Target: a bacterial NIPSNAP family protein.

Target sequence: MIGSAQTAQQPPVEAPSPSLAKDSRCFELRTYYAAPGKLEELHARFRNHTMKLFKKHGMEVVGFWGPTDKDKGSENTLVYVMAFPSREARNKAWQAFAADPEWQAARKESEKNGRLAEKVDSVILKATDYATVK

Starting minibinder sequence: SEEEVAEEIEDMMDELVEAIEEAEENGEDSDELIDAFWDEVEEIIDENGVDEDEALNQFLFPA

Predicted starting complex, target first:
Amino acid sequence: MIGSAQTAQQPPVEAPSPSLAKDSRCFELRTYYAAPGKLEELHARFRNHTMKLFKKHGMEVVGFWGPTDKDKGSENTLVYVMAFPSREARNKAWQAFAADPEWQAARKESEKNGRLAEKVDSVILKATDYATVK
Amino acid sequence: SEEEVAEEIEDMMDELVEAIEEAEENGEDSDELIDAFWDEVEEIIDENGVDEDEALNQFLFPA
């Protein structure tokens, strides 16, 4: 599946909402849940390493956010959205990013005392037809 | 298990990184090495019945 768009074995899905823009790029919503006490180290890795590597690999970030309410995950949650020209371009970009020795060195150093994120969720999205950013 | 698959793939990634660094020292691109690695990872995920999205996003693309 990595490096491939979709396989022939994927089951049919219901048609997406007609309110999604037909001319939308591929967006990806990623939610990271930091390991206990690791949120600031996770932010530091993004600040000091990941943002530069995203730029190196042509990976556009729409924005980074964090919840502000404690019961909504303010102590462990990082949210960001990326934009790619297509699903295939998204897959290829992540594959190249993950294989970059510069990234692997940063990951290993930052995680020498344990993983920074204990869970990462990803959702592929299209913009709605009323959105300014597509 | 997903943990055992992730450990195997991490070992494979260590080997890939060394091969990429050697290719760069020799002025060679790494595209074929990277493509072959991900093809093999896809086979391993499929053979072990691991959730592909979780394996990819949790263990391989944690940026």

All structures and binding effects described here were computed rather than measured, and would need confirming by experiment.

## Trial 1: positions 10 and 52

With the edits Glu10→Leu and Glu52→Ile, the binder was predicted to bind about as strongly as the starting design, which remained the parent. In helix 1, Glu10 had formed a salt bridge with target Arg107, which leucine only grazed. Position 52 had no stable contact either way. A new salt bridge from binder Asp53 to target Arg87 may have offset the loss.

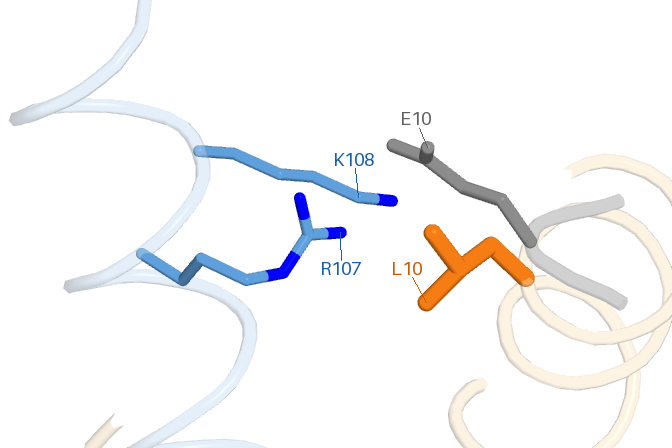
Glu10→Leu near target Arg107 and Lys108, with the old side chain gray, the new one orange and target residues blue. Throughout, dashed lines are the polar contacts of just the one model drawn; a bond that most other predictions lack is treated as absent in the text.

## Trial 2: positions 34, 56 and 57

For the Ile34→Phe, Leu56→Tyr and Asn57→Val variant, predicted binding weakened greatly. In helix 3, Asn57 had hydrogen-bonded to target Arg30 and Arg90, whereas valine only rested against Val120 and Ser122. Phe34 extended from target Ala99 to Gln95 and Ala96, but its helix 2 neighbours Asp35 and Trp38 lost their polar contacts. Position 56 stayed clear of the target. Either the lost asparagine or crowding by phenylalanine could have been responsible.

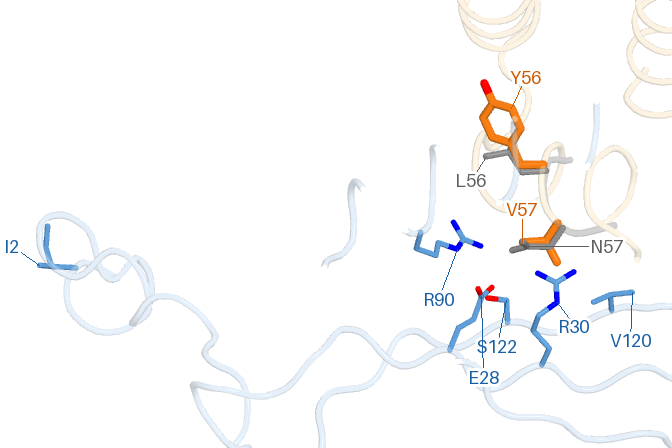
Asn57→Val and Leu56→Tyr with target Arg30, Arg90, Val120 and Ser122.

## Trial 3: position 13

After Met13→Leu, the binder showed a gain in predicted affinity and became the parent. Methionine in helix 1 had lain against target Ala98, Ala99 and Gln104, which leucine touched only lightly. Binder Asn57 now bonded to target Arg30 through its backbone instead of its side chain. The contacts did not explain the gain, though the less flexible leucine may have steadied the binder's fold.

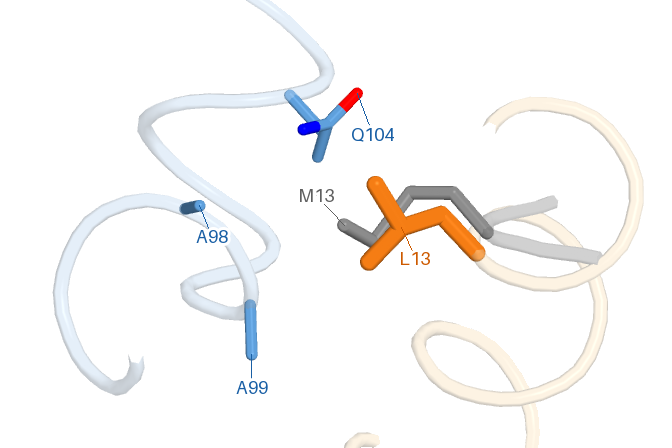
Met13→Leu beside target Ala98, Ala99 and Gln104.

## Trial 4: position 20

Ile20→Gln was tested, and computed affinity worsened. Isoleucine in helix 1 had covered target Ala99 and Pro101. Glutamine kept the proline contact and hydrogen-bonded to the Ala99 backbone, while binder Glu21 lost touch with Pro101. This small nonpolar patch seemed to prefer a hydrophobic partner to an extra hydrogen bond.

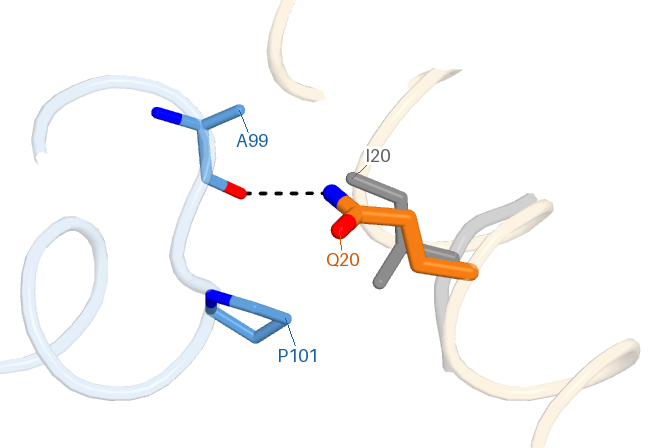
Ile20→Gln beside target Ala99 and Pro101.

## Trial 5: position 57

Introduced into the parent, Asn57→Gly impaired modelled binding. Glycine kept none of asparagine's contacts with target Arg30, Arg90 and Ser122. The binder's tail suffered too: Phe61 left target Trp94 and Gln95, and Pro62 lost its backbone hydrogen bond to Tyr32. Asparagine probably helped position the tail, and flexible glycine may also have loosened helix 3.

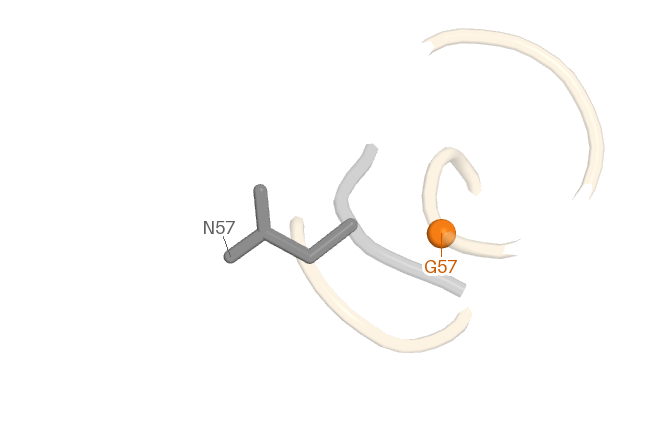
Asn57→Gly, with the old binder laid onto the new pose and no target residue close enough to draw.

## Trial 6: positions 21 and 59

The predicted effect of Glu21→Lys and Phe59→Tyr was to improve binding, and both edits were carried forward. Lys21 leaned on target Pro101, as glutamate had in the starting design. In helix 3, Tyr59 preserved the backbone hydrogen bond to target Arg107 and added contact with Arg115. An aromatic ring pairs well with arginine, so this was a plausible source of the gain, but neither edit was tested alone.

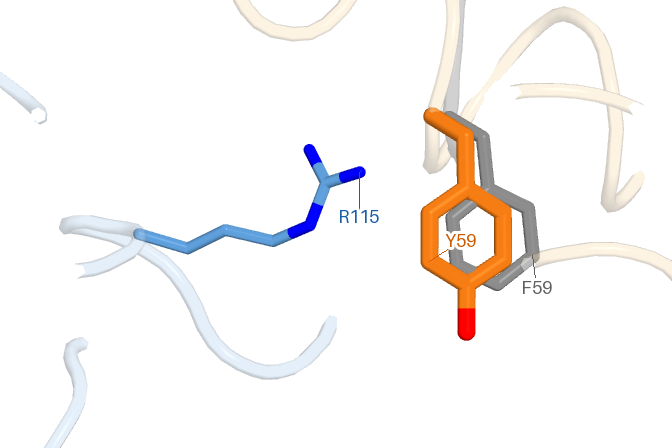
Phe59→Tyr next to target Arg115.

## Trial 7: positions 6 and 46

Edited by Ala6→Gly and Asp46→Lys, the binder was expected to bind far less strongly than the parent. Neither position held a lasting contact before or after, and the only loss was the backbone hydrogen bond from binder Asn57 to target Arg30. That hardly explained so large a drop. Glycine may have destabilized helix 1, or the charge reversal may have disturbed helix 2.

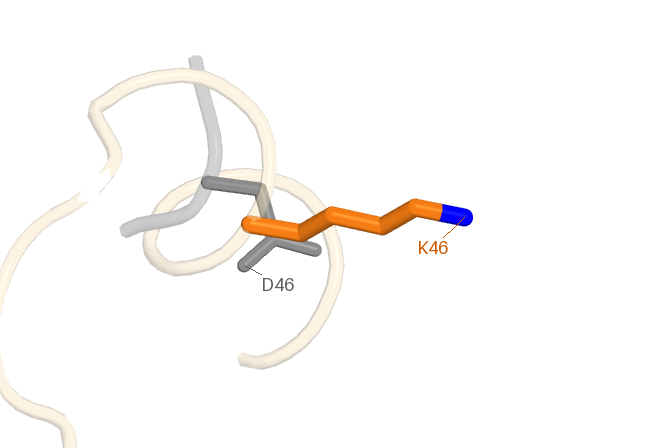
Asp46→Lys, with no target residue near enough to draw.

## Trial 8: positions 17, 38 and 58

For the Val17→Met, Trp38→Ser and Gln58→Arg variant, computed binding fell sharply, and the binder could not be placed reliably. In the parent, Val17 sat against target Pro101 and Gln104, Trp38 covered Gln95 and Ala98, and Gln58 hydrogen-bonded to the Glu118 backbone beside Lys119. Serine removed a large ring, and arginine brought positive charge toward a basic surface. Either could have mattered, but all three helices changed at once.

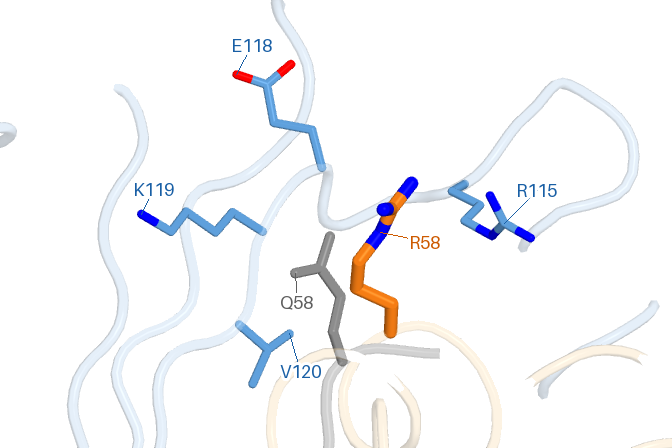
Gln58→Arg with target Arg115, Glu118, Lys119 and Val120.

## Trial 9: positions 35 and 38

After Asp35→Ser and Trp38→Phe, the binder showed a large loss in predicted affinity. In helix 2, Asp35 had been in marginal contact with target Lys92, and serine made no stable contact. Phe38 still met target Gln95, but lost tryptophan's hydrogen bond to that residue's backbone and its contact with Ala98. The salt bridge from binder Glu10 to target Arg107 also disappeared.

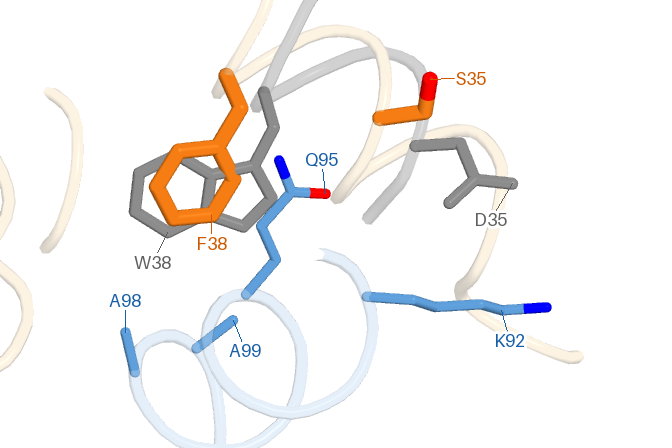
Trp38→Phe and Asp35→Ser with target Lys92, Gln95, Ala98 and Ala99.

## Trial 10: position 38

Trp38→Phe was tested alone, and modelled affinity worsened. The smaller ring, which has no NH to donate, again lost the hydrogen bond to target Gln95 and the contact with Ala98. New contacts from binder Leu13 and Ile34 evidently did not compensate. The drop was smaller than in trial 9, suggesting that Asp35 also contributed, perhaps through attraction to target Lys92.

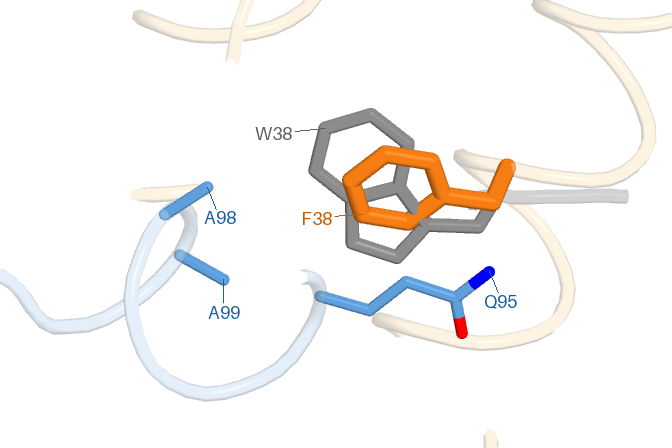
Trp38→Phe beside target Gln95, Ala98 and Ala99.

## Trial 11: positions 46, 55 and 62

Added to the parent, Asp46→Lys, Ala55→Met and Pro62→Val boosted predicted binding, and all three were kept. Positions 46 and 55 made no stable target contact. In the tail, Val62 stayed against target Arg107, while its backbone hydrogen bond moved from Tyr32 to Trp103. The backbone of binder Ala63 picked up Tyr32, and that of Gln58 reached target Arg115, although some other contacts, including the Glu10 salt bridge, were lost.

Replacing proline may have freed the tail to settle better, but no variant isolated that edit. Lys46 was tolerated here, making Gly6 the likelier cause of the drop in trial 7.

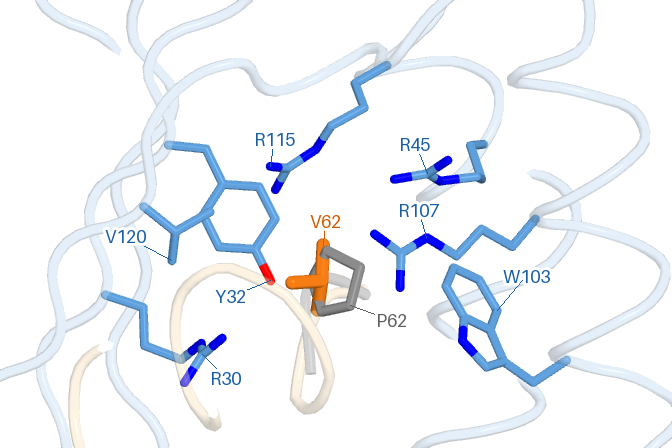
Pro62→Val with target Tyr32, Trp103, Arg107 and neighbouring residues.

## Trial 12: positions 16 and 60

The computed effect of Leu16→Asn and Leu60→Gln was to reduce binding severely, leaving the binder's placement uncertain. Leu16 in helix 1 had only brushed target Ala99, and Leu60 in helix 3 had done the same with Ala98 and Arg107. Such faint contacts did not account for the result. One or both leucines may have supported the binder's hydrophobic core, where polar amides would fit poorly.

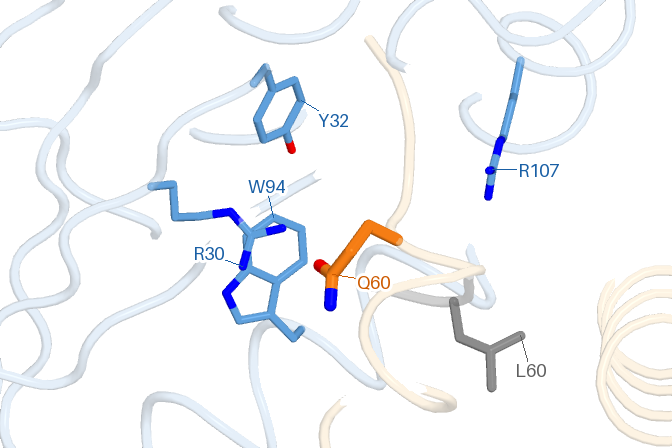
Leu60→Gln, laid onto the earlier design's pose, with target Arg30, Tyr32, Trp94 and Arg107.

## Trial 13: positions 38 and 60

With Trp38→Gln and Leu60→Asp, the binder was predicted to bind much less strongly, and again no dependable pose emerged. Glutamine could donate a hydrogen bond but lacked the ring that had covered target Gln95 and Ala98. Aspartate put a charge in a probably sheltered position. Both polar replacements of Leu60 had now accompanied large losses, though always alongside another edit.

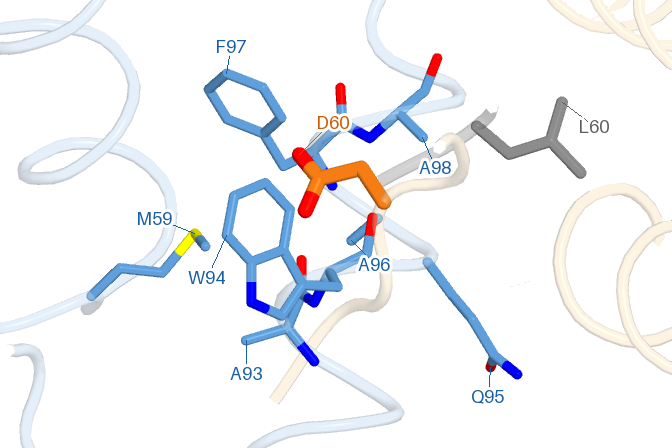
Leu60→Asp, laid onto the earlier design's pose, with target Trp94, Gln95, Phe97 and Ala98.

## Trial 14: positions 16 and 63

For the Leu16→Tyr and Ala63→Phe variant, modelled binding weakened. Tyr16 lost the light touch on target Ala99. The C-terminal Ala63 had nestled among target Phe46, Phe54, Trp94 and Phe97, with its backbone hydrogen-bonded to Tyr32, Arg45 and Thr50. Phenylalanine retained those bonds but traded Phe46 and Phe54 for Ala98 and Trp103, and binder Tyr59 lost its bond to target Arg107. The ring may have been too bulky to sit where alanine had, although Tyr16 could have shared the blame.

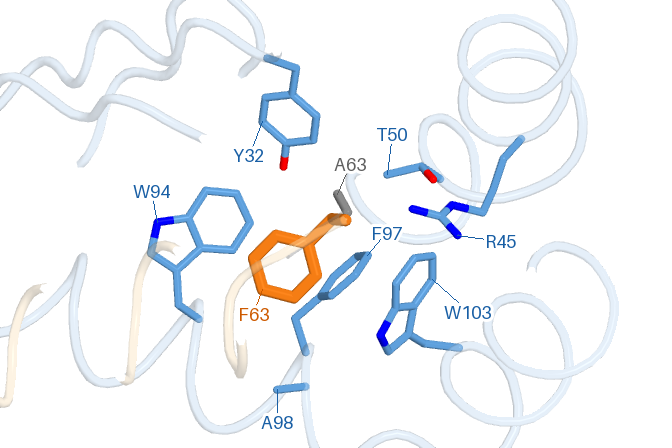
Ala63→Phe among target Tyr32, Arg45, Thr50, Trp94, Phe97 and Trp103.

## Trial 15: positions 13, 14 and 63

After Leu13→Gly, Asp14→Asn and Ala63→Asp, the binder showed a steep loss in expected affinity. Gly13 gave up contact with target Ala99 and Gln104, and Asn14 reduced a salt bridge with target Lys108 to a hydrogen bond. Asp63 gained a salt bridge with target Arg45 and further hydrogen bonds, but binder Asn57 let go of target Arg90 and Ser122. Burying extra charge among aromatic rings may have been costly, as may placing glycine in helix 1.

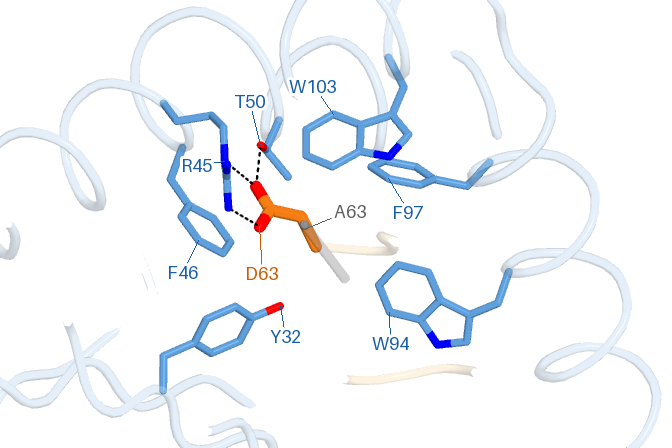
Ala63→Asp with target Tyr32, Arg45, Phe46, Thr50 and Phe97.

## Trial 16: positions 57 and 58

Asn57→His and Gln58→Leu were tested, and predicted affinity worsened. Histidine preserved the contacts with target Arg90 and Ser122. Gln58 had hydrogen-bonded to target Arg115 and the Val120 backbone, whereas leucine merely lay along Arg115, Glu118 and Lys119. Binder Tyr59 and Val62 also lost their backbone bonds. The contacts pointed more toward Leu58, whose side chain cannot bond to an exposed strand, but the edits were not separated.

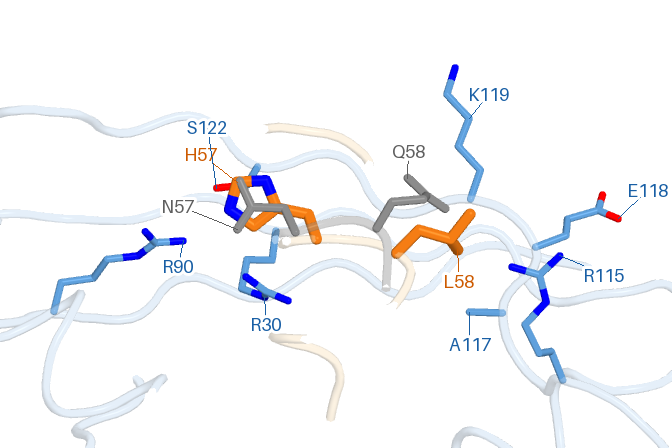
Gln58→Leu and Asn57→His with target Arg90, Arg115, Glu118, Lys119 and Ser122.

## Trial 17: positions 57, 61 and 63

Introduced together, Asn57→Phe, Phe61→Trp and Ala63→Leu greatly impaired computed binding. Phe57 kept contact with target Ser122 but could not hydrogen-bond to Arg90. Trp61 lost the backbone bond to target Arg30 and the contacts with Trp94 and Gln95. Leu63 lost alanine's whole network and only skimmed Arg30. The enlarged tail apparently no longer fitted its pocket.

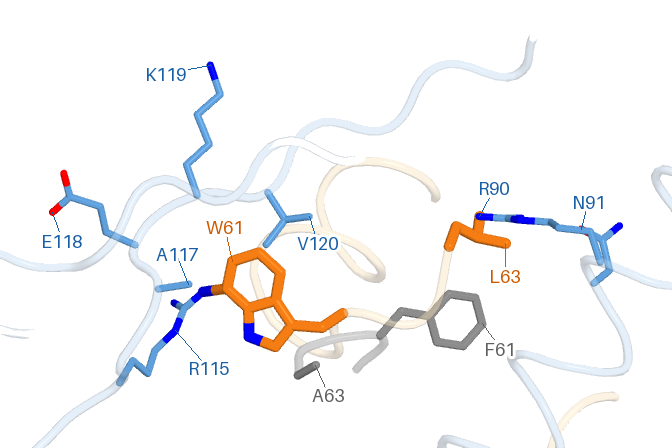
Ala63→Leu and Phe61→Trp, with the old binder laid onto the new pose, near target Arg90, Arg115, Lys119 and Val120.

## What the predictions favored

The best design came from trial 11 and carried Met13→Leu, Glu21→Lys, Asp46→Lys, Ala55→Met, Phe59→Tyr and Pro62→Val. It was predicted to bind far better than the starting design, with a confidently modelled interface.

Final sequence: SEEEVAEEIEDMLDELVEAIKEAEENGEDSDELIDAFWDEVEEIIKENGVDEDEMLNQYLFVA

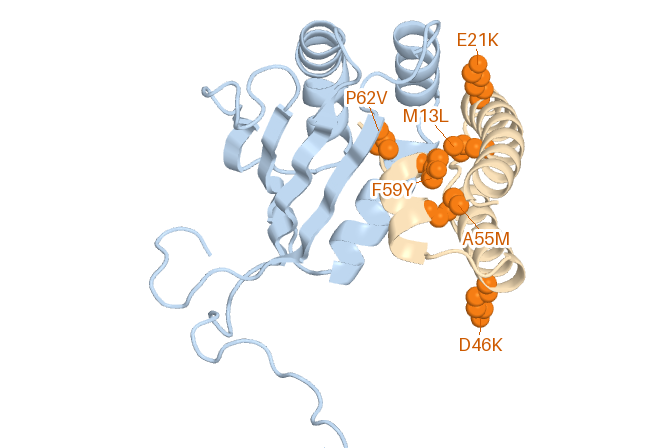
The final complex, with the target pale blue, the binder pale orange and side chains that differ from the start as orange spheres.

The predictions favored a compact binder tail whose backbone hydrogen-bonded to target Arg30, Tyr32, Arg45, Thr50 and Trp103. Binder Phe61 lay against target Trp94, Val62 against Arg107, and the small Ala63 in the aromatic pocket. In helix 3, they favored the polar amides Asn57 and Gln58, facing target Arg90 and the strand around Val120, along with Tyr59.

Along target residues 95 to 104, the preferred binder side chains were hydrophobic: Leu13, Val17, Ile20, Ile34 and especially Trp38, which supplied both a broad ring and a hydrogen bond donor. Binder Asp14 and Asp35 complemented target Lys108 and Lys92.

The predictions argued against smaller residues at binder position 38, a polar residue at 20 and glycine at 57. With less certainty, because the edits came in groups, they also disfavored glycine in helix 1, polar residues at 16 and 60, nonpolar residues at 57 and 58, and bulk or extra charge at 63.